# A nanobody against a YraN family protein

The binder covers a helical surface and a neighbouring strand and loop on a YraN family protein from Luteibacter, where charged side chains mix with hydrophobic ones. Every structure and change in binding described here is computed from modelled interfaces rather than measured.

Target sequence: MHENIRSTLARRVIGDRYEDAARLYLEDHGLRFVRANFLCRFGEVDLVMLEREVLVFIEVRYRRSGSYGGALASVTKAKQQRLISTAHVWFAAHPWDAGRPCRFDVMAFEGDTVEWVRGAFDA

Starting nanobody: QVQLQESGGGLVQAGGSLRLSCTVSGRTSSVLAMGWFRQAAGKGREFVAAMGWITDRTYHTDSVKGRFTISKDSAKNTMYLQMNSLKPEDTAVYYCAHAFIANRNIRESQVYNWGQGTQVTVSS

Co-folded model of the target and the binder:
Amino acid sequence: MHENIRSTLARRVIGDRYEDAARLYLEDHGLRFVRANFLCRFGEVDLVMLEREVLVFIEVRYRRSGSYGGALASVTKAKQQRLISTAHVWFAAHPWDAGRPCRFDVMAFEGDTVEWVRGAFDA
Amino acid sequence: QVQLQESGGGLVQAGGSLRLSCTVSGRTSSVLAMGWFRQAAGKGREFVAAMGWITDRTYHTDSVKGRFTISKDSAKNTMYLQMNSLKPEDTAVYYCAHAFIANRNIRESQVYNWGQGTQVTVSS
């Protein structure tokens, strides 16, 4: 159905707004922006930021109000593995970051609520 | 990051109506919530109304429910406050506000930035 194409484009625009809003929030909380939408053959990381010396890989999620399940539950083990693989590609492409500690965060919006889970999962 | 410009204030008789506008420019792609606050002479700023920019959910303080309506025109990046059945106690400087997220009780401390304000004066 042609309505699915319009739905997909609207979701992309909405997703871009949530990513920009997440970036603004994190910058206001002291993180420094490095890169948005880092893509490789294994996956994509929505935001790469620095908190002091820590390289932070951030997955931004959003859902309509009325869903159940928390922000962390929405990032499957398969998605976690793709994010970890993407982070490895980051370090290979950016040798100056070698030796930095890193972590994976999830920032989830549901309706007009937000949850930021620092260190949501381990590599 | 965003710039906010209010307009539409003025002098109106009790029972009358005004519509305030707030044009949003700059880093508008980051906006998730906008609202209106007001400040009467000699008092602090108080919350009036807010809306989610994506969700379209609206929130109004009790004293204005049924009289004021917050809305937006996304294509113009403009927020409105339709104020009906105005009372002398509505007299204040009205401020457009950019906040991280909308809810029924946005505190002044949760506001990223403010417009310059527009005066609304309601005469008896």
């Amino acid at each position: 159905m042609h309505e699915n194409i319009r739905s997909t484009l609207a979701r992309r625009v909405i997703g871009d707004r949530y990513e920009d809003a997440a970036r603004l929030y994190l910058e206001d909380h002291g993180l420094r922006f490095v890169r948005a939408n880092f893509l490789c053959r294994f996956g994509e990381v929505d935001l790469v930021m620095l908190e002091r010396e820590v390289l932070v890989f951030i997955e931004v999620r959003y859902r309509r109000s009325g869903s159940y399940g928390g922000a962390l539950a929405s990032v499957t083990k398969a998605k976690q593995q793709r994010l970890i693989s993407t982070a490895h590609v980051w370090f290979a492409a950016h040798p100056w970051d070698a030796g930095r500690p890193c972590r994976f965060d999830v920032m989830a919006f549901e309706g007009d609520t937000v949850e930021w889970v620092r260190g949501a999962f381990d590599a | 990051q965003v710039q906010l410009q209010e307009s539409g204030g003025g002098l109106v008789q009790a029972g009358g109506s005004l519509r305030l506008s707030c044009t949003v420019s700059g880093r508008t792609s980051s906006v998730l919530a906008m609202g209106w606050f007001r400040q009467a002479a000699g008092k602090g700023r108080e919350f009036v109304a807010a809306m989610g920019w994506i969700t379209d959910r609206t929130y109004h303080t009790d004293s204005v429910k049924g009289r004021f309506t917050i809305s937006k025109d996304s294509a113009k990046n403009t927020m409105y406050l339709q104020m009906n059945s105005l009372k002398p106690e509505d007299t204040a400087v009205y401020y457009c506000a950019h906040a991280f997220i909308a809810n029924r009780n946005i505190r002044e401390s949760q506001v990223y930035n403010w417009g310059q304000g527009t005066q609304v004066t309601v005469s008896s």

Numbering is sequential along each chain, not by an antibody scheme. Mutations are always in the binder, whose binding loops are CDR1, CDR2 and CDR3. Each round starts from, and is compared with, the best design so far.

## The helical surface and its neighbours

Problem: In round 1, what do Val31 to Leu in CDR1 and Tyr59 to Met in CDR2 do?

Solution: The design ranks better, and both mutations carry forward. Leu31 keeps the backbone hydrogen bond to target Arg17, while Met59 gives up tyrosine's bond to target Asp112. Binder Ile54 leaves target Ile14, but CDR3 gains: Phe100 meets target His29, Tyr112 meets target Tyr25, and Ile101 bonds backbone to backbone with target Val114. A closer CDR3 fit may explain the improvement, though neither mutation can be credited alone.

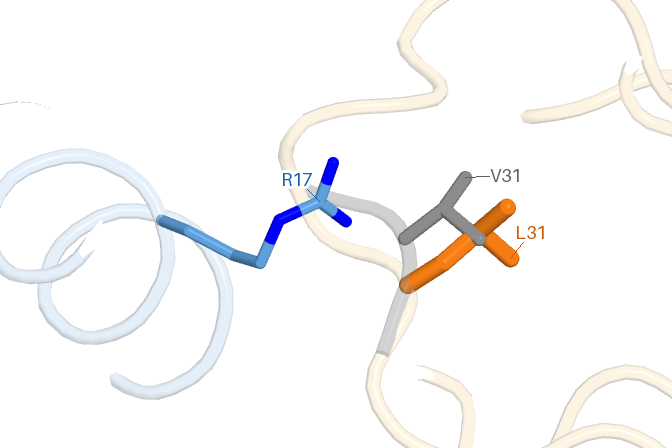
Val31 to Leu beside target Arg17, with the old side chain gray, the new one orange and target residues blue. Dashes in these pictures mark polar contacts in a single prediction; some don't hold up in repeat predictions, and the text doesn't count them.

Problem: How does round 2 fare with Leu32 to Phe in CDR1 and Ile101 to Pro in CDR3?

Solution: It ranks far worse, with no reliable binding pose. Leu32 nestles among target Arg17, Tyr18, Ala21 and Phe109, where a ring may not fit. Proline lacks a backbone NH, which could disrupt the pairing with target Val114.

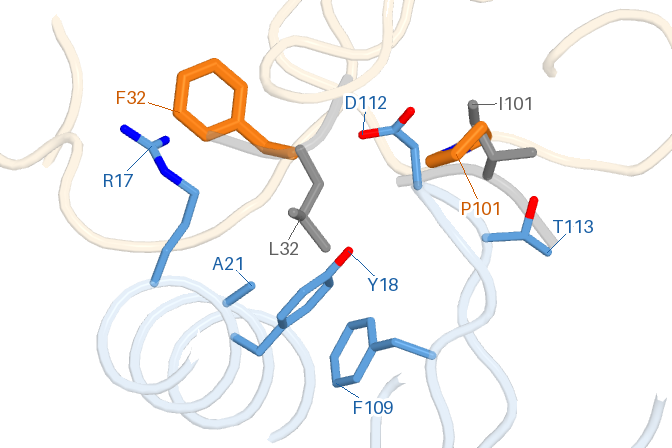
Leu32 to Phe and Ile101 to Pro, overlaid on the earlier pose near target Tyr18, Phe109 and Thr113.

Problem: What follows from Thr28 to Ile in CDR1 and Tyr112 to Ser in CDR3 in round 3?

Solution: Predicted affinity is much lower, and the binder's placement becomes uncertain. Thr28 bonds through backbone to target Arg17. Binder Tyr112 lies against target Leu24, Tyr25 and Asp28, a surface that serine is probably too small to cover.

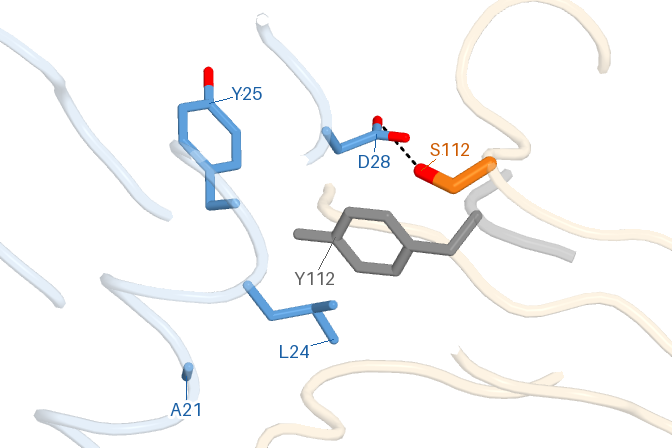
Tyr112 to Ser near target Leu24, Tyr25 and Asp28.

Problem: Round 4 pairs Leu32 to Phe with Tyr112 to Leu; what happens?

Solution: The pair is predicted to be very damaging, leaving no dependable pose. Leucine could offer target Leu24 a hydrophobic partner, but lacks tyrosine's flat ring and hydroxyl. Phe32 may again crowd its niche.

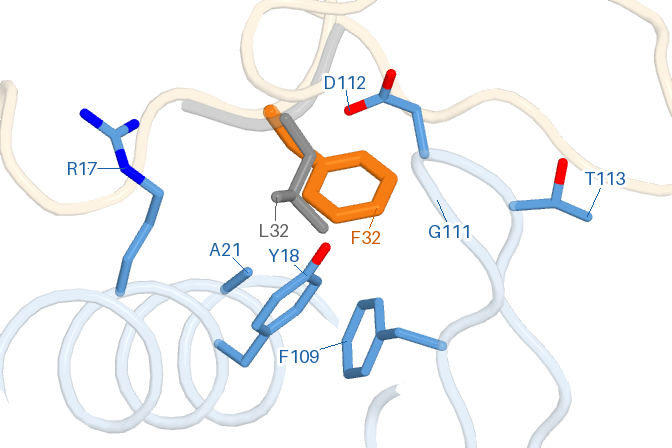
Leu32 to Phe among target Arg17, Tyr18, Ala21 and Phe109.

## CDR2 and the contacts on either side

Problem: What do Ser30 to Phe in CDR1 and Thr55 to Arg in CDR2 bring in round 5?

Solution: The predicted effect is strongly negative, and the interface is unresolved. Ser30 sits against target Asp20 and Leu24, while Thr55 touches target Gly111 and hydrogen-bonds to Asp112. Arginine complements that aspartate's charge, but both replacements may be too large.

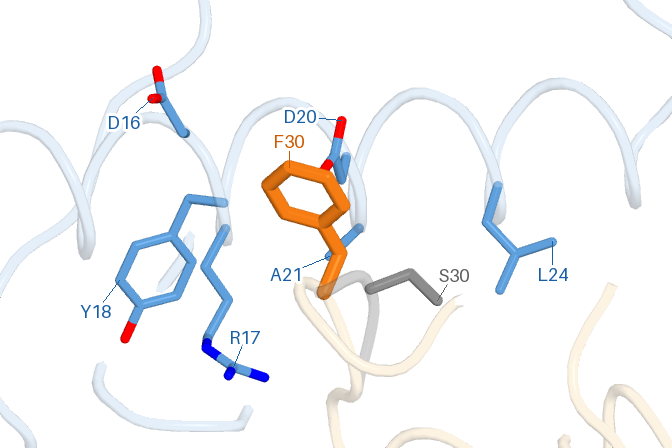
Ser30 to Phe, overlaid on the earlier pose near target Asp20 and Leu24.

Problem: How does Ile54 to Phe in CDR2 combine with Ile101 to Pro in round 6?

Solution: The combination is expected to hurt greatly, and no trustworthy complex emerges. Ile54 rests on target Arg17 and Tyr18, a fit that may depend on its branched shape. Pro101 could equally be responsible.

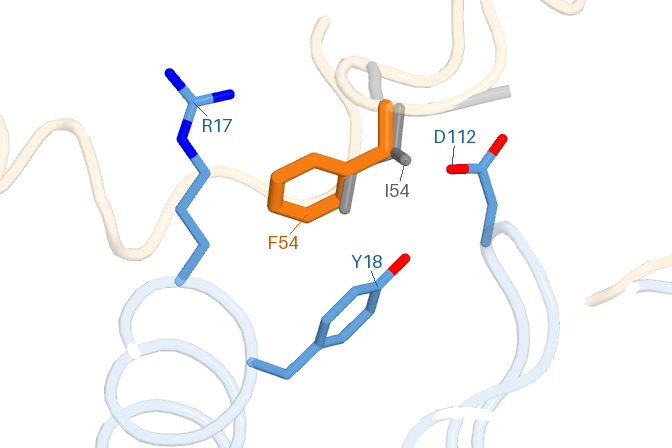
Ile54 to Phe beside target Arg17, Tyr18 and Asp112.

Problem: Where do Gly52 to Arg in CDR2 and Ile101 to Leu lead in round 7?

Solution: The design ranks far worse and has no clear pose. Gly52 only grazes target Asp112, yet may have no room for a side chain. Leu101 retains its backbone NH, though its different branching could disturb the contact with target Thr113.

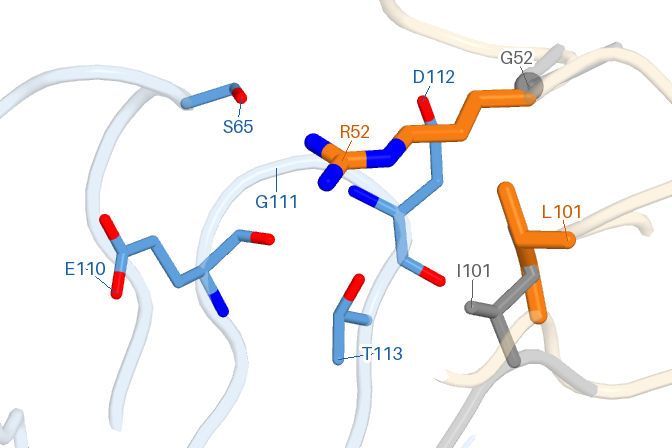
Gly52 to Arg and Ile101 to Leu, overlaid on the earlier pose near target Asp112 and Thr113.

## CDR1 against Arg17 and Asp20

Problem: What is the effect of Thr28 to Ser and Ser29 to Asp in round 8?

Solution: Predicted affinity falls sharply, and the binding mode is uncertain. Serine could in principle keep the backbone bond to target Arg17. Ser29, however, hydrogen-bonds to target Asp20, so aspartate there likely brings repulsion.

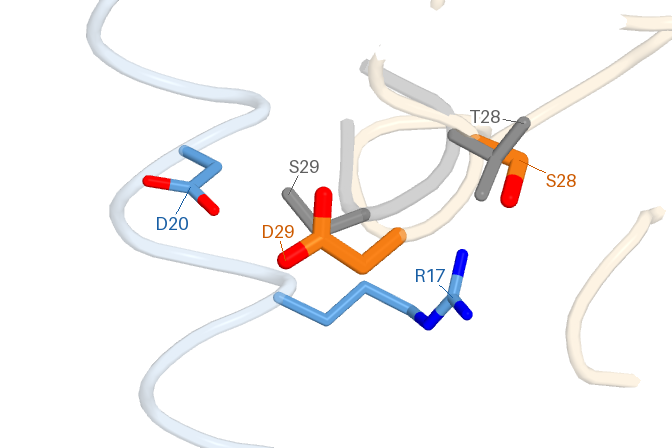
Thr28 to Ser and Ser29 to Asp, overlaid on the earlier pose near target Arg17 and Asp20.

Problem: How does round 9 turn out with Ser29 to Gly and Leu31 to Phe?

Solution: These mutations are predicted to be highly damaging, with no convincing pose. Glycine removes the hydroxyl available to target Asp20 and may loosen CDR1. Phenylalanine's bulk could displace the backbone that bonds to target Arg17.

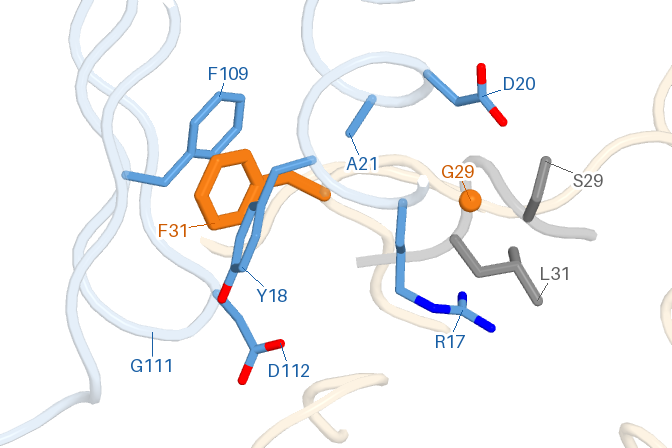
Ser29 to Gly and Leu31 to Phe, overlaid on the earlier pose near target Arg17 and Asp20.

## Around the target's Asp112 loop

Problem: What comes of Gly52 to Leu and Ile54 to Leu in round 10?

Solution: The predicted effect is severely negative, and the binder finds no reliable position. Leu54 stays hydrophobic but reshapes the surface offered to target Arg17 and Tyr18. Leu52 adds bulk, again suggesting crowding near target Asp112.

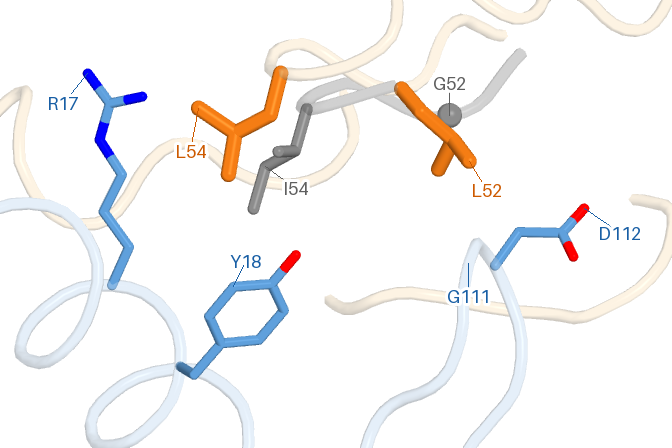
Gly52 to Leu and Ile54 to Leu near target Arg17, Tyr18 and Asp112.

Problem: In round 11, how do Gly52 to Tyr and Asp56 to Glu, both in CDR2, perform?

Solution: They rank far worse, without a credible pose. Asp56 has no lasting target contact and glutamate keeps its charge, so the large ring at position 52 is the likelier cause.

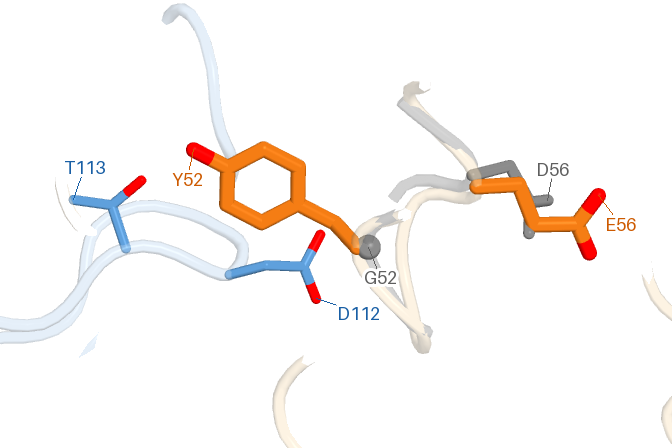
Gly52 to Tyr and Asp56 to Glu, overlaid on the earlier pose near target Asp112 and Thr113.

Problem: What happens with Thr28 to Ile and Leu32 to Ile in round 12?

Solution: The pair is expected to hurt substantially, leaving the complex ill defined. Ile32 matches leucine in size but branches nearer the backbone, perhaps fitting poorly against target Tyr18 and Phe109. Ile28 loses a hydroxyl that might help shape CDR1.

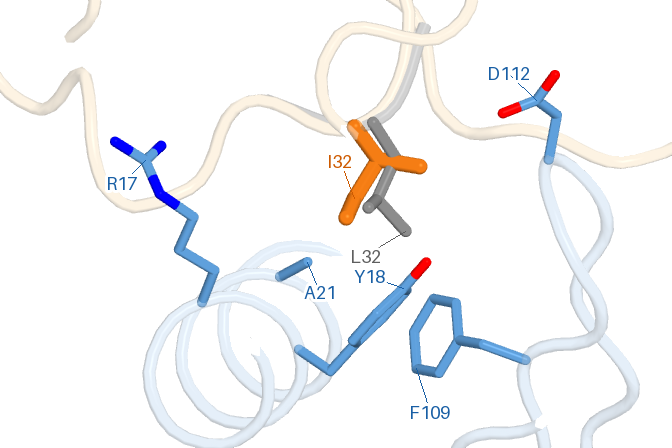
Leu32 to Ile among target Arg17, Tyr18, Ala21 and Phe109.

Problem: What do Thr55 to Ser and, in CDR3, Ala99 to Leu do in round 13?

Solution: Predicted affinity is higher, and both mutations carry forward. Ser55 keeps its hydrogen bonding to target Asp112 but sheds threonine's packing there and on Gly111, while binder Ile54 now leans on Asp112. Binder Arg27 no longer sits near the like-charged target Arg23, and binder Arg57 loses a hydrogen bond to target Ser65. Position 99 makes no stable target contact before or after, so any contribution is probably indirect.

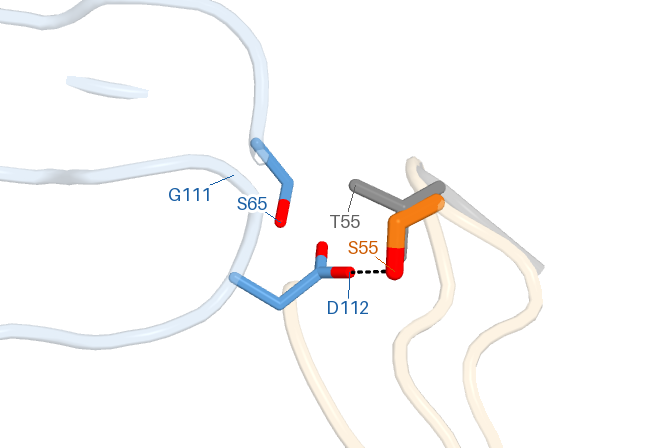
Thr55 to Ser beside target Ser65, Gly111 and Asp112.

Problem: How does round 14 fare with Ser29 to Tyr and Ser55 to His?

Solution: It ranks far worse, and the pose is undetermined. These serines hydrogen-bond to target Asp20 and Asp112, respectively. Both rings can donate hydrogen bonds, but probably overshoot the spacing that serine suits.

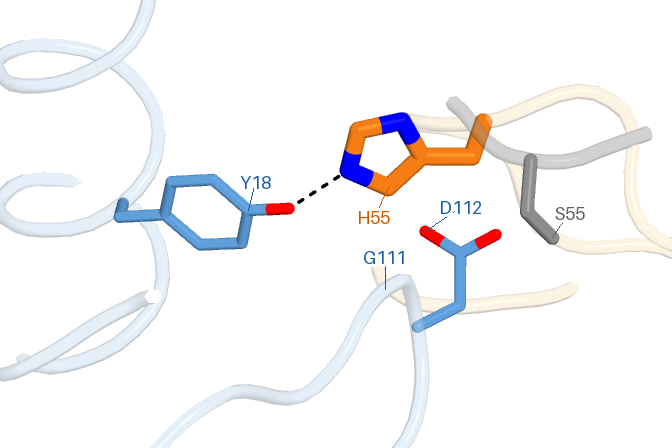
Ser55 to His near target Tyr18, Gly111 and Asp112.

Problem: What results from Ile54 to Asn with Ser55 to His in round 15?

Solution: The predicted effect is heavily negative, with no firm placement. Ile54 now contacts target Arg17 and Asp112 and bonds through backbone to the latter. Asparagine offers less nonpolar surface, though His55 alone might explain the loss.

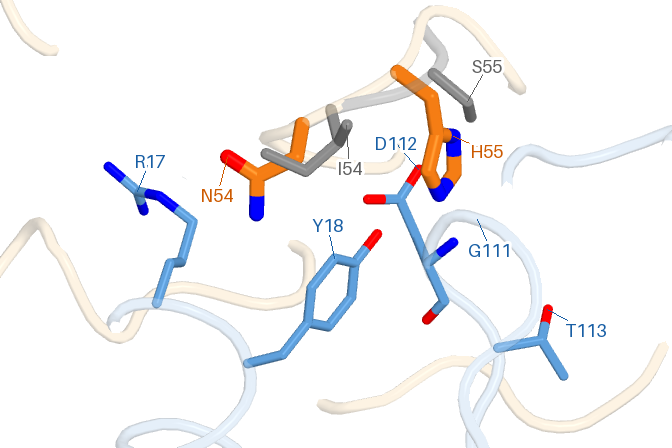
Ile54 to Asn and Ser55 to His, overlaid on the earlier pose near target Arg17 and Asp112.

## CDR3 on the helical surface

Problem: What do the CDR3 mutations Ala102 to Val and Tyr112 to Phe yield in round 16?

Solution: They are predicted to be very damaging, and no pose is well supported. Ala102 just brushes target Thr113 and Val114, where valine may crowd. Phe112 keeps the ring but drops the hydroxyl; the earlier contacts, which show only packing, do not explain why that would matter.

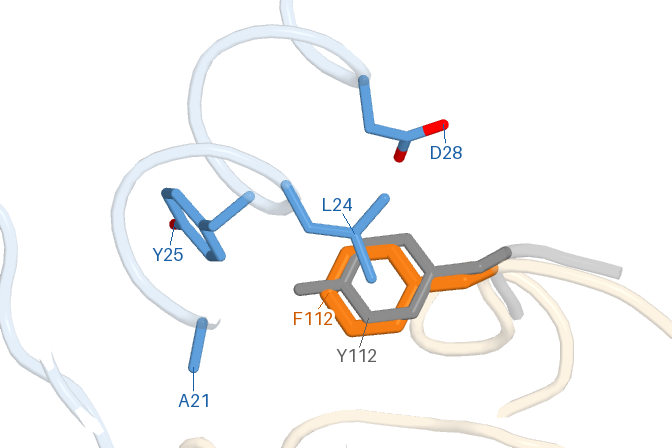
Tyr112 to Phe near target Leu24, Tyr25 and Asp28.

Problem: How do Leu31 to Glu and Tyr112 to His play out in round 17?

Solution: Predicted affinity is far lower, and the interface is again uncertain. Position 31 meets target Arg17 through backbone, so glutamate need not gain a salt bridge. The smaller, more polar histidine may cover target Leu24 and Tyr25 poorly.

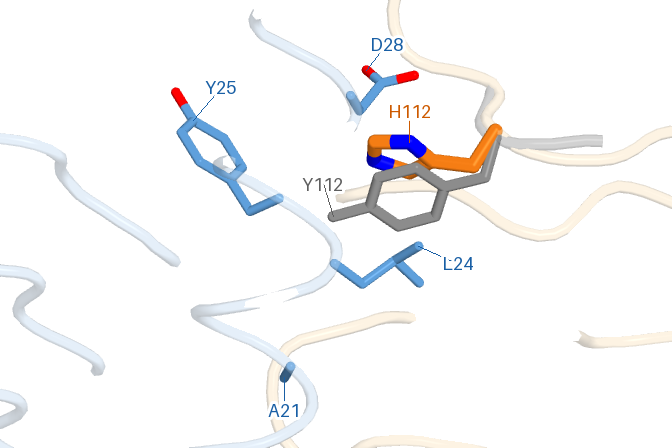
Tyr112 to His, overlaid on the earlier pose near target Leu24, Tyr25 and Asp28.

## The whole interface

The best design overall comes from round 13 and carries Val31 to Leu, Thr55 to Ser, Tyr59 to Met and Ala99 to Leu. It ranks far better than the start, with a confidently predicted interface.

Final nanobody: QVQLQESGGGLVQAGGSLRLSCTVSGRTSSLLAMGWFRQAAGKGREFVAAMGWISDRTMHTDSVKGRFTISKDSAKNTMYLQMNSLKPEDTAVYYCAHLFIANRNIRESQVYNWGQGTQVTVSS

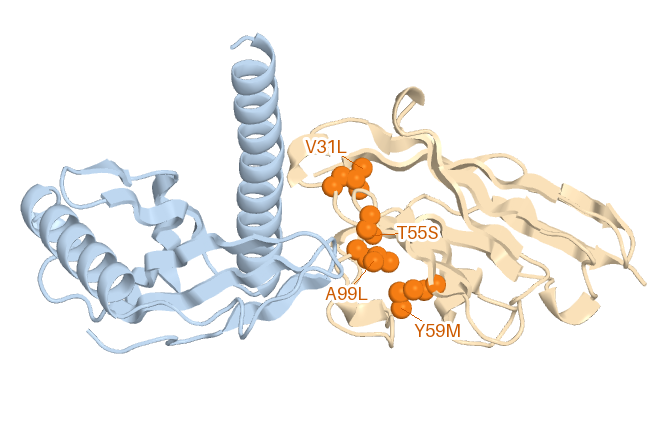
The final complex, with the target pale blue, the binder pale orange and side chains that differ from the start as orange spheres.

What does this target want? The predictions favor small hydroxyl side chains at binder positions 29 and 55, facing target Asp20 and Asp112, with Ser30 beside target Leu24. They favor aliphatic packing from Leu32 against target Tyr18, Ala21 and Phe109, and from Ile54 against target Arg17 and Asp112. Binder Phe100 and Tyr112 supply aromatic cover around target Tyr25. Backbone bonds anchor Thr28 and Leu31 to target Arg17, and Ile101 to target Val114.

The predictions disfavor a large side chain at binder position 52, bulk at 29, 30 or 55, an acid facing target Asp20, proline at 101, and replacing Leu32, Ile54 or Tyr112 even with similar residues. Because every mutation comes paired with another, these preferences remain inferences.